# Editing a nanobody against a bacterial cupin protein

The surface this nanobody covers is a patch of strands and loops on a bacterial cupin domain-containing protein, together with the tail of the chain. It offers two positively charged arginines, histidine rings to pack against, and several hydrophobic side chains.

Target sequence: MKGGWFIGDFAPAAMRCAGAEVAVKHVRAGTHEPLHEHRLATEATVVVAGRIRIGGEEWRTGDIIVVLPHTKTDFTAITDAVLVVVKTPSVIGDKYAVALAPDQVGLG

Starting nanobody: QVQLQESGGGLVQPGGSLRLSCAASGSISSIYGMGWYRQPPGKQREWVATILSDGDTIYADSVKGRFAISRDNAKNTVYLQMNDLKPEDTAVYYCNANMWDDESWGQGTQVTVSS

Structure prediction before any mutation:
Amino acid sequence: MKGGWFIGDFAPAAMRCAGAEVAVKHVRAGTHEPLHEHRLATEATVVVAGRIRIGGEEWRTGDIIVVLPHTKTDFTAITDAVLVVVKTPSVIGDKYAVALAPDQVGLG
Amino acid sequence: QVQLQESGGGLVQPGGSLRLSCAASGSISSIYGMGWYRQPPGKQREWVATILSDGDTIYADSVKGRFAISRDNAKNTVYLQMNDLKPEDTAVYYCNANMWDDESWGQGTQVTVSS
Repeated sequence: MKGGWFIGDFAPAAMRCAGAEVAVKHVRAGTHEPLHEHRLATEATVVVAGRIRIGGEEWRTGDIIVVLPHTKTDFTAITDAVLVVVKTPSVIGDKYAVALAPDQVGLG
Repeated sequence: QVQLQESGGGLVQPGGSLRLSCAASGSISSIYGMGWYRQPPGKQREWVATILSDGDTIYADSVKGRFAISRDNAKNTVYLQMNDLKPEDTAVYYCNANMWDDESWGQGTQVTVSS
């Protein structure tokens, strides 16, 4: 199961499902995903343990964050964290980088 | 590919300050964020600080208020200003650059805080 994804419309999967995909993710403090969006899927993230930052806000154990399609978001782990991520529907490749203005590109 | 070169490590007394530098070269337009990690003696590498592409900064709890990460885009360089240094800050400090689905690491620079 690549990236902790164990349910979804892909192979290998513990359970094949077109209606949703589910992952358990273990992330280290400092893990960062750059600004991106989904175009078809709604994403729910359950913080099982730790603290994370999504959308400029910090979230902690027990919190559930829902991101609708076309919502620009990033991710940073503030501590080591365990997450359950659910996306519906299950669509391979539904994660798109968001282009930044030239003055917002890191060191480039 | 992105290459990272750290500098600025050394020996300093408790309460002192150091500034680390990390110069980036290569395919630098692909970088979405840069940060610092450290590996204390006998311990696993731990995150210290990150500067995001929009300039926002995020810190581990252990360094918040003492360390400041910054960048100079004209020099393709990220800095870590470390103030009020303590013996527990002793570590090899590594620069890290994040790209989409990839990352790059520097070779590390030693910081030793001792009387």

Every structure and outcome here is a computed prediction, untested by experiment. Numbering is sequential along each chain and follows no antibody scheme.

At the start, the binder's CDR1 loop meets target Pro34 and Leu107, CDR2 lies against His32 and Arg53, and CDR3 reaches His36 and Lys95. Framework residues also take part. Each mutant is built from and compared with the reference, the best design so far.

## L52S and D56L

With these CDR2 edits in place, the binder is predicted to bind worse. In the reference, Leu52 packs against target His32 and Asp56 forms a salt bridge with target Arg53. The mutant cannot be placed reliably, so the loss of packing and charge pairing is only a likely explanation. Neither edit is kept.

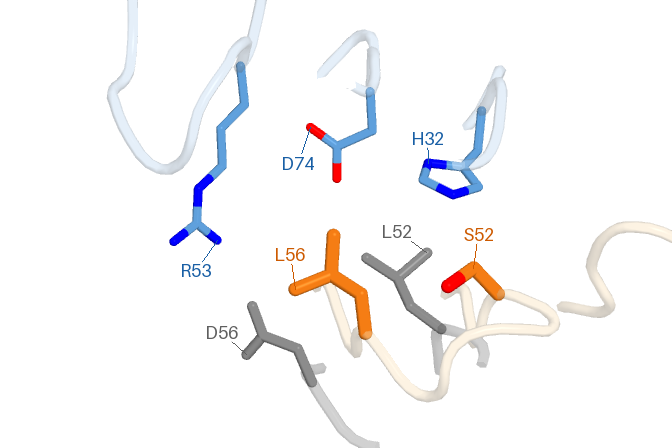
L52S and D56L, with old side chains gray, new ones orange, and target His32, Arg53 and Asp74 blue. These views use one predicted model apiece and draw its polar contacts as dashes; the text goes by what most predictions agree on, which may be fewer bonds.

## W100F

W100F in CDR3 strongly favors predicted binding. Tryptophan rests against target Pro34, His36, Lys95 and Ala97; phenylalanine trades Pro34 for Tyr96 and keeps the rest. Binder Tyr32 also gains contact with target Leu35 and a hydrogen bond to the Val98 backbone, while binder Asn98 reaches target His32. The smaller ring may let neighboring residues settle closer. This mutant becomes the reference.

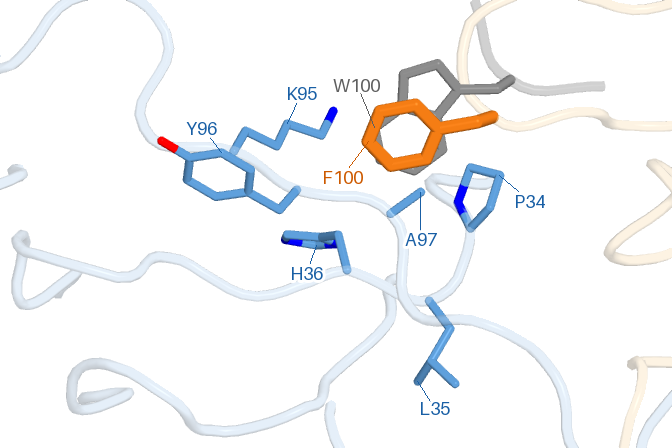
W100F among target Pro34, His36, Lys95, Tyr96 and Ala97.

## Y32I and I58F

Modelling suggests that this pair greatly hinders recognition of the target. In the reference, Tyr32 in CDR1 touches target Pro34, Leu35 and Leu100 and bonds to the Val98 backbone, while Ile58 in CDR2 lies on target Arg53 and Thr76. No dependable pose emerges. Isoleucine lacks tyrosine's ring and hydroxyl, and phenylalanine may be too bulky at 58, so either could be responsible. The reference stands.

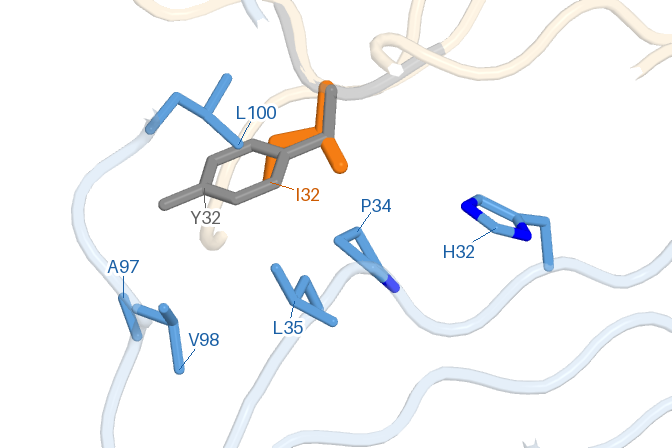
Y32I laid onto the earlier pose, near target Pro34, Leu35, Val98 and Leu100.

## G33S and I58L

The takeaway for G33S with I58L is that predicted binding improves. Ser33 in CDR1 grazes target His32, where glycine makes no lasting contact. Leu58 keeps target Arg53 and Thr76 and adds Ile78, perhaps because it branches farther from the backbone. The credit cannot be divided, and both edits enter the reference.

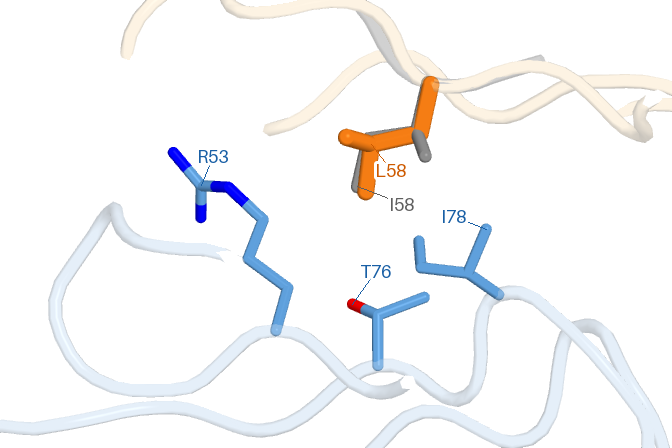
I58L beside target Arg53, Thr76 and Ile78.

## Y59S and F100H

These edits are expected to weaken the complex greatly. Tyr59 in CDR2 only brushes target Ile78, whereas Phe100 nestles against target His36 and Lys95 through Ala97. A polar histidine may suit that site poorly, but the mutant's placement is uncertain and Y59S may contribute. Both are dropped.

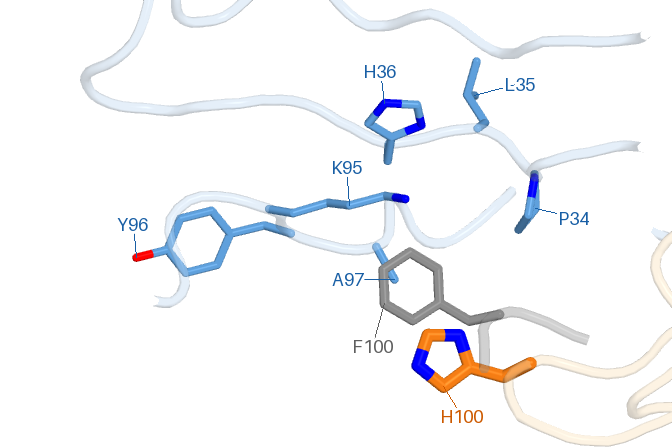
F100H near target His36, Lys95, Tyr96 and Ala97.

## I31S and T57A

Carrying I31S and T57A, the binder is predicted to bind far worse. Ile31 in CDR1 leans on target Leu107, while Thr57 in CDR2 has no stable partner on the target. With no trustworthy pose, lost hydrophobic contact at 31 is a plausible but unproven cause. The reference is unchanged.

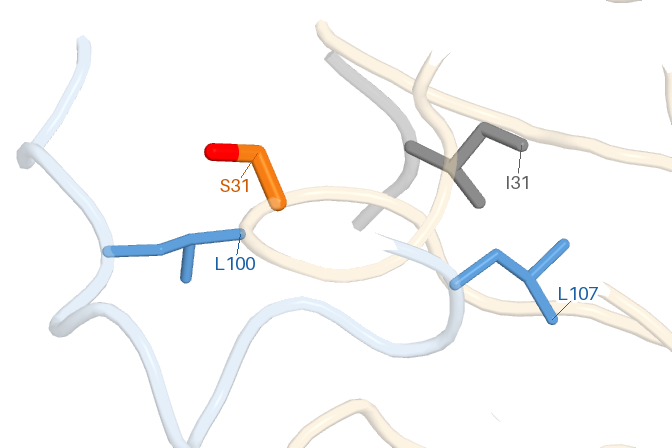
I31S laid onto the earlier pose, near target Leu100 and Leu107.

## S33K and S53M

S33K with S53M strongly disfavors predicted binding. In the reference, Ser33 skims target His32 and Ser53 in CDR2 sits against target Leu100. Long side chains may not fit here, although the mutant's position is too uncertain to show a clash. Neither is carried forward.

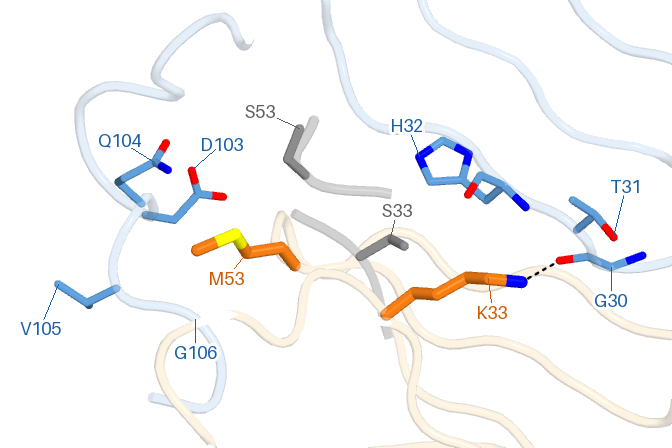
S33K and S53M with target His32, Gln104 and Val105.

## L52E and S53R

The model suggests that these CDR2 edits severely hinder recognition. Leu52 lightly touches target His32, Arg53, Asp74 and Thr76; Glu52 packs against His32 but brings its negative charge close to Asp74. Arg53 on the binder keeps target Leu100, adds Gln104 and Val105, and hydrogen bonds to the Gln104 backbone.

Elsewhere, binder Phe100 gains target Pro34 but loses His36 and Lys95, and binder Tyr32 loses target Leu35. Repulsion and disturbed aromatic packing probably outweigh the new contacts. The reference stays.

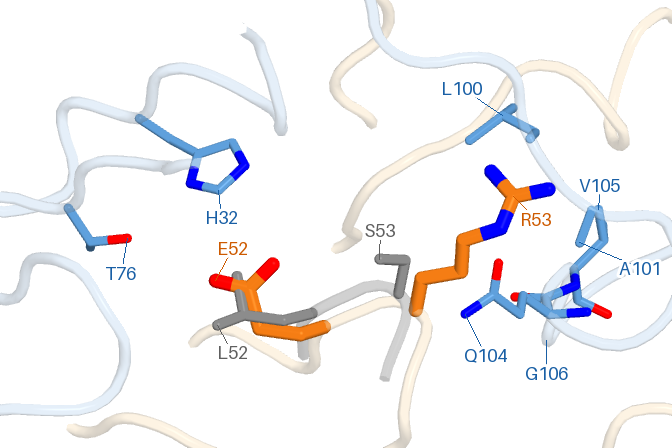
L52E and S53R with target His32, Thr76, Leu100, Gln104 and Val105.

## I28F and S53P

For I28F with S53P, predicted binding deteriorates sharply. Ile28 in CDR1 contacts target Leu107 and Gly108, and Ser53 contacts target Leu100. The mutant finds no clear placement. A ring could crowd the target's tail, or proline could distort CDR2. Both edits are discarded.

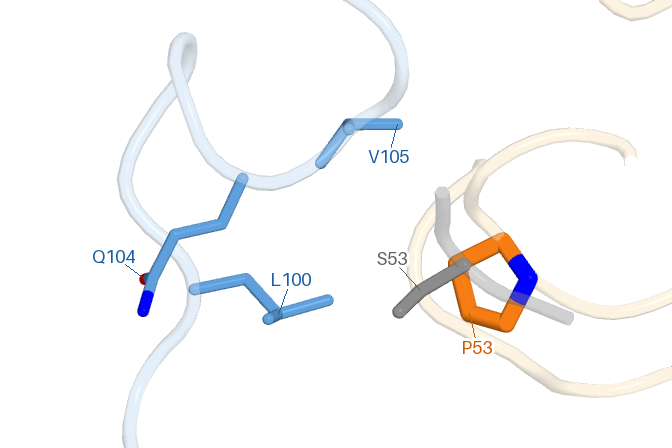
S53P near target Leu100, Gln104 and Val105.

## S53A and L58R

This pair is expected to leave the complex much weaker. Alanine removes the hydroxyl of binder Ser53, beside target Leu100. L58R puts a positive charge where leucine lies against target Arg53, Thr76 and Ile78. Repulsion is a reasonable guess, with no reliable pose to confirm it. The reference holds.

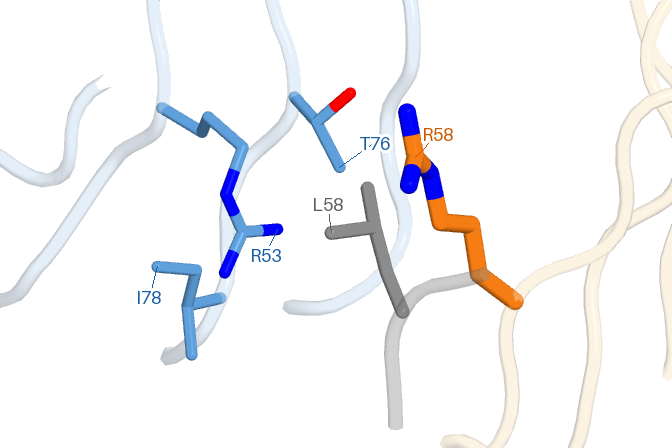
L58R beside target Arg53, Thr76 and Ile78.

## D56Y

With D56Y in place, the binder is predicted to bind worse. Tyrosine replaces the salt bridge to target Arg53 with packing, and hydrogen bonds to target Glu58. Binder Asp54 takes over the salt bridge, and binder Leu52 and Asn98 gain contacts with target His32.

However, binder Tyr37 loses its hydrogen bond to the target Gly30 backbone, Trp47 leaves target Ile78, and Leu58 leaves target Arg53. The rearrangement seems to cost more than it returns, so Asp56 stays.

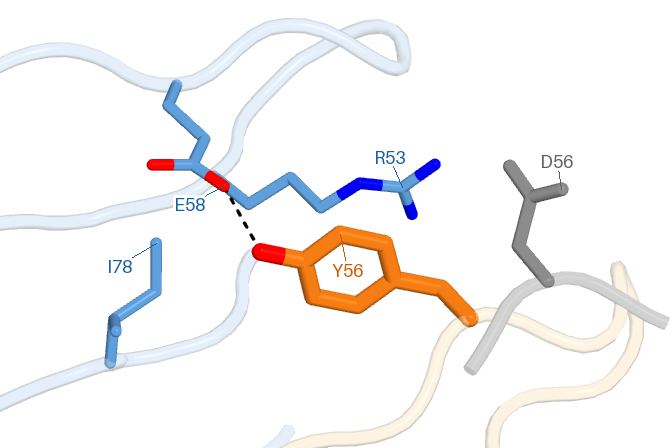
D56Y with target Arg53, Glu58 and Ile78.

## S30P and L52I

Together, S30P and L52I favor predicted binding. Pro30 in CDR1 just reaches target Leu100, where serine has no steady contact, and Ile52 turns leucine's glancing contacts into packing on target His32. Binder Ala24 now meets target Leu107, and binder Tyr37 rests on target Gly30. Proline may steady its loop, or isoleucine may fit better. Both join the reference.

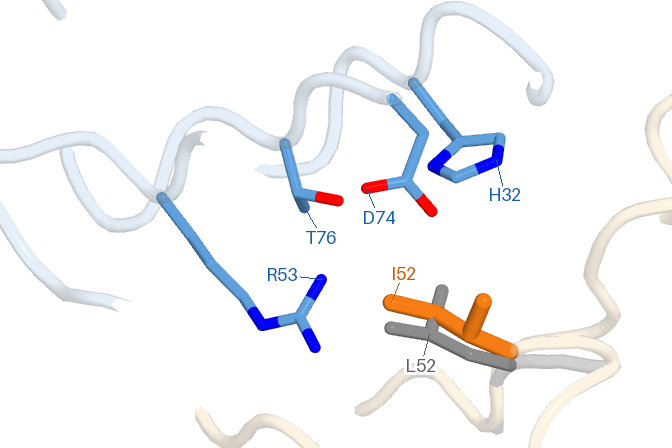
L52I among target His32, Arg53, Asp74 and Thr76.

## S33V and N98I

Modelling suggests that these edits badly impair recognition. Ser33 in CDR1 and Asn98 in CDR3 both lie against target His32 in the reference. Branched hydrophobic replacements may crowd that ring, though the mutant yields no firm pose to inspect. Neither is kept.

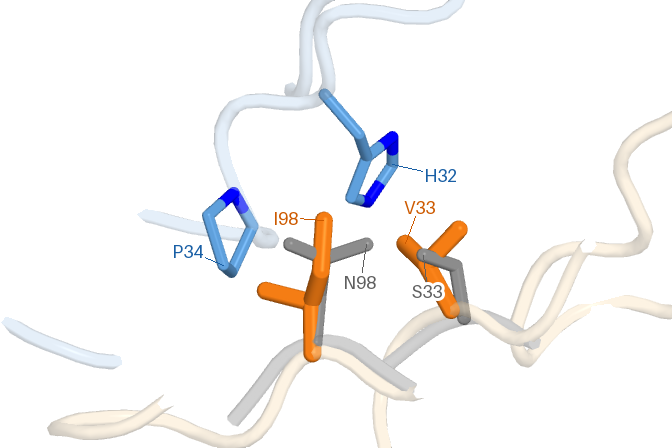
S33V and N98I laid onto the earlier pose, near target His32 and Pro34.

## Y32F and S33L

The takeaway for this CDR1 pair is that predicted binding falls steeply. Phenylalanine keeps the ring of Tyr32 but lacks its hydroxyl, probably forfeiting the bond to target Val98. Leucine adds bulk where Ser33 meets target His32. The complex is too uncertain to separate these effects, and the reference stands.

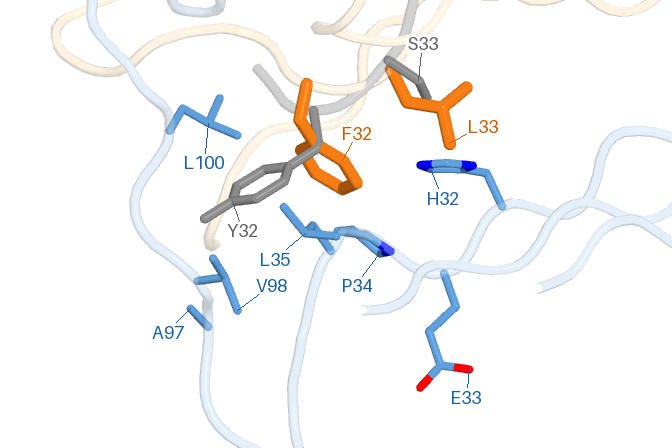
Y32F and S33L laid onto the earlier pose, near target His32, Pro34 and Val98.

## G26A and S29Y

These CDR1 edits are expected to weaken the complex greatly. Gly26 only grazes target Leu107, Ser29 has no consistent contact, and the mutant cannot be positioned with confidence. The contacts do not explain this result. Both edits are dropped.

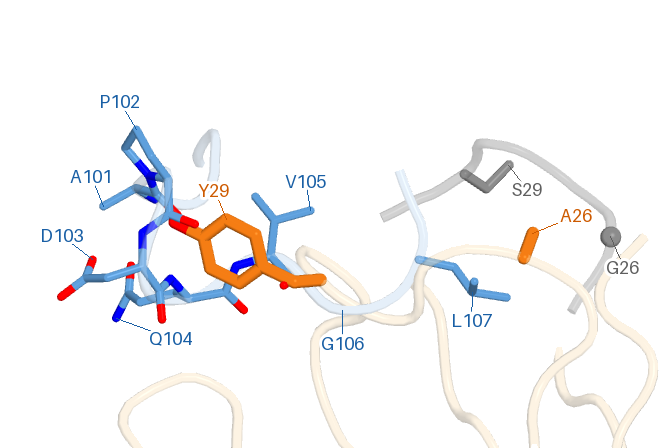
G26A and S29Y laid onto the earlier pose, beside target Ala101 through Leu107.

## G26I and Y32L

With G26I and Y32L, the binder is predicted to bind far worse. Isoleucine replaces a flexible glycine near target Leu107. Leucine removes the ring that meets target Pro34, Leu35 and Leu100, and probably the bond to Val98. Without a credible pose, either edit remains suspect. The reference is unchanged.

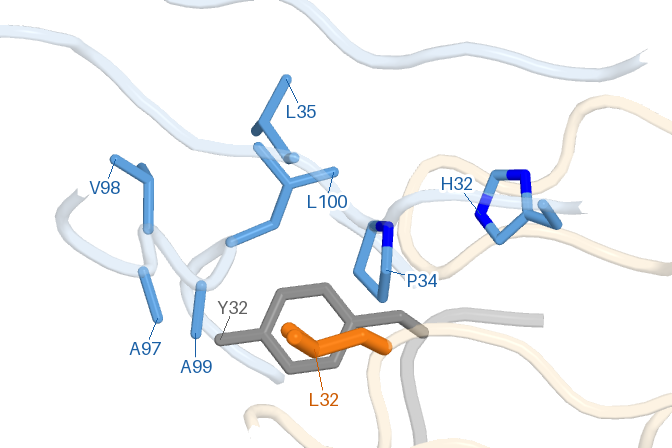
Y32L near target Pro34, Leu35, Val98 and Leu100.

## I31P

I31P within CDR1 strongly disfavors predicted binding. Isoleucine packs against target Leu107, while the proline mutant has no settled placement. Proline likely gives up that packing and may also bend the backbone beside binder Tyr32. Ile31 stays.

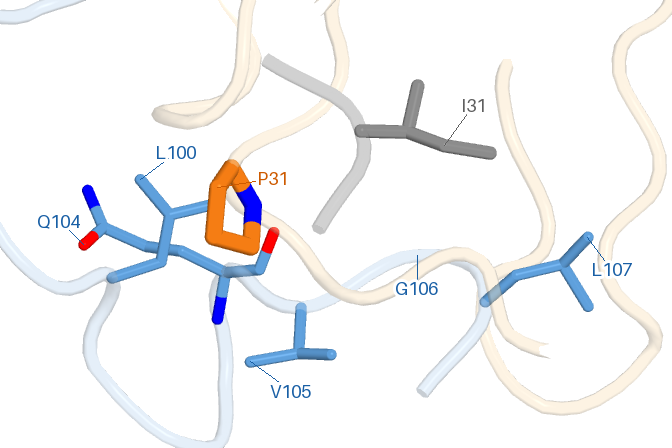
I31P laid onto the earlier pose, near target Leu100, Val105 and Leu107.

## G26N and Y59V

The model suggests that this pair greatly hinders recognition. The faint contacts of Gly26 with target Leu107 and Tyr59 with target Ile78 disappear. Binder Ala24 and Asn76 also lose Leu107, and binder Tyr37 stops packing on target Gly30. The edited positions may therefore support the interface indirectly. Neither edit is kept.

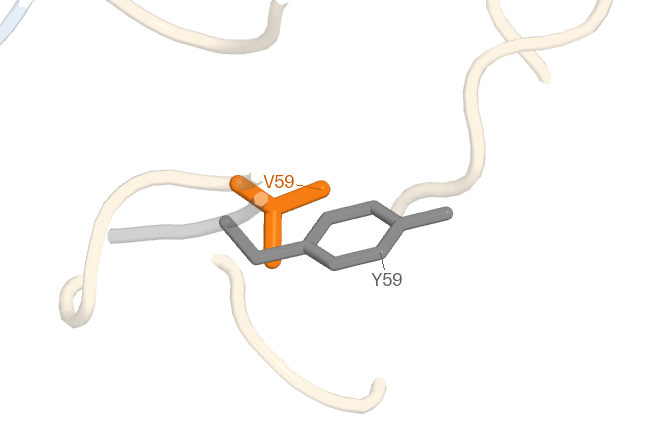
Y59V, with no target residue close enough to be drawn.

## The resulting design

The best design carries S30P, G33S, L52I, I58L and W100F. It is predicted to bind far better than the starting nanobody, with a confidently modelled interface.

Final nanobody: QVQLQESGGGLVQPGGSLRLSCAASGSISPIYSMGWYRQPPGKQREWVATIISDGDTLYADSVKGRFAISRDNAKNTVYLQMNDLKPEDTAVYYCNANMFDDESWGQGTQVTVSS

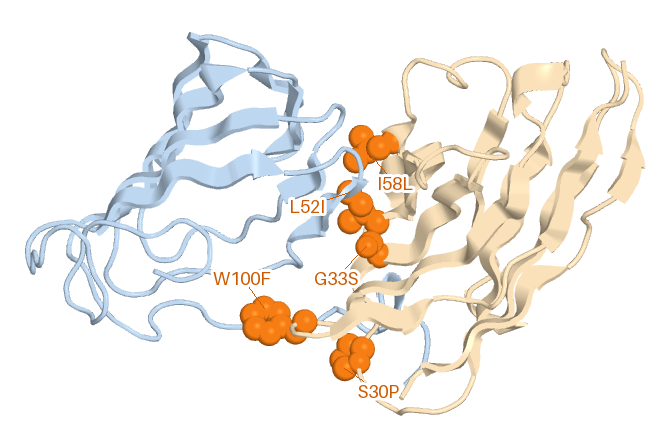
The whole complex, with target pale blue, binder pale orange, and side chains that differ from the start as orange spheres.

## What this target wants from a binder

The predictions favor two aromatic anchors. Binder Phe100, the only substitution shown to help on its own, fits against target His36 and Lys95 through Ala97. Binder Tyr32 combines ring packing with a hydrogen bond to the target Val98 backbone.

Around target His32, they favor a small Ser33, Asn98 and an aliphatic Ile52. Binder Leu58 and Trp47 cover target Ile78, binder Tyr37 holds target Gly30, and binder Asp56 and Asp61 pair with target Arg53 and Arg51, respectively. The target's tail around Leu107 suits hydrophobic partners such as Ile28 and Ile31.

The predictions disfavor proline at 31 and tyrosine at 56. On the less certain evidence of paired edits, they also argue against anything larger than serine at 33, like charges near target Asp74 or Arg53, and replacing binder Gly26, Tyr32, Ser53 or Tyr59.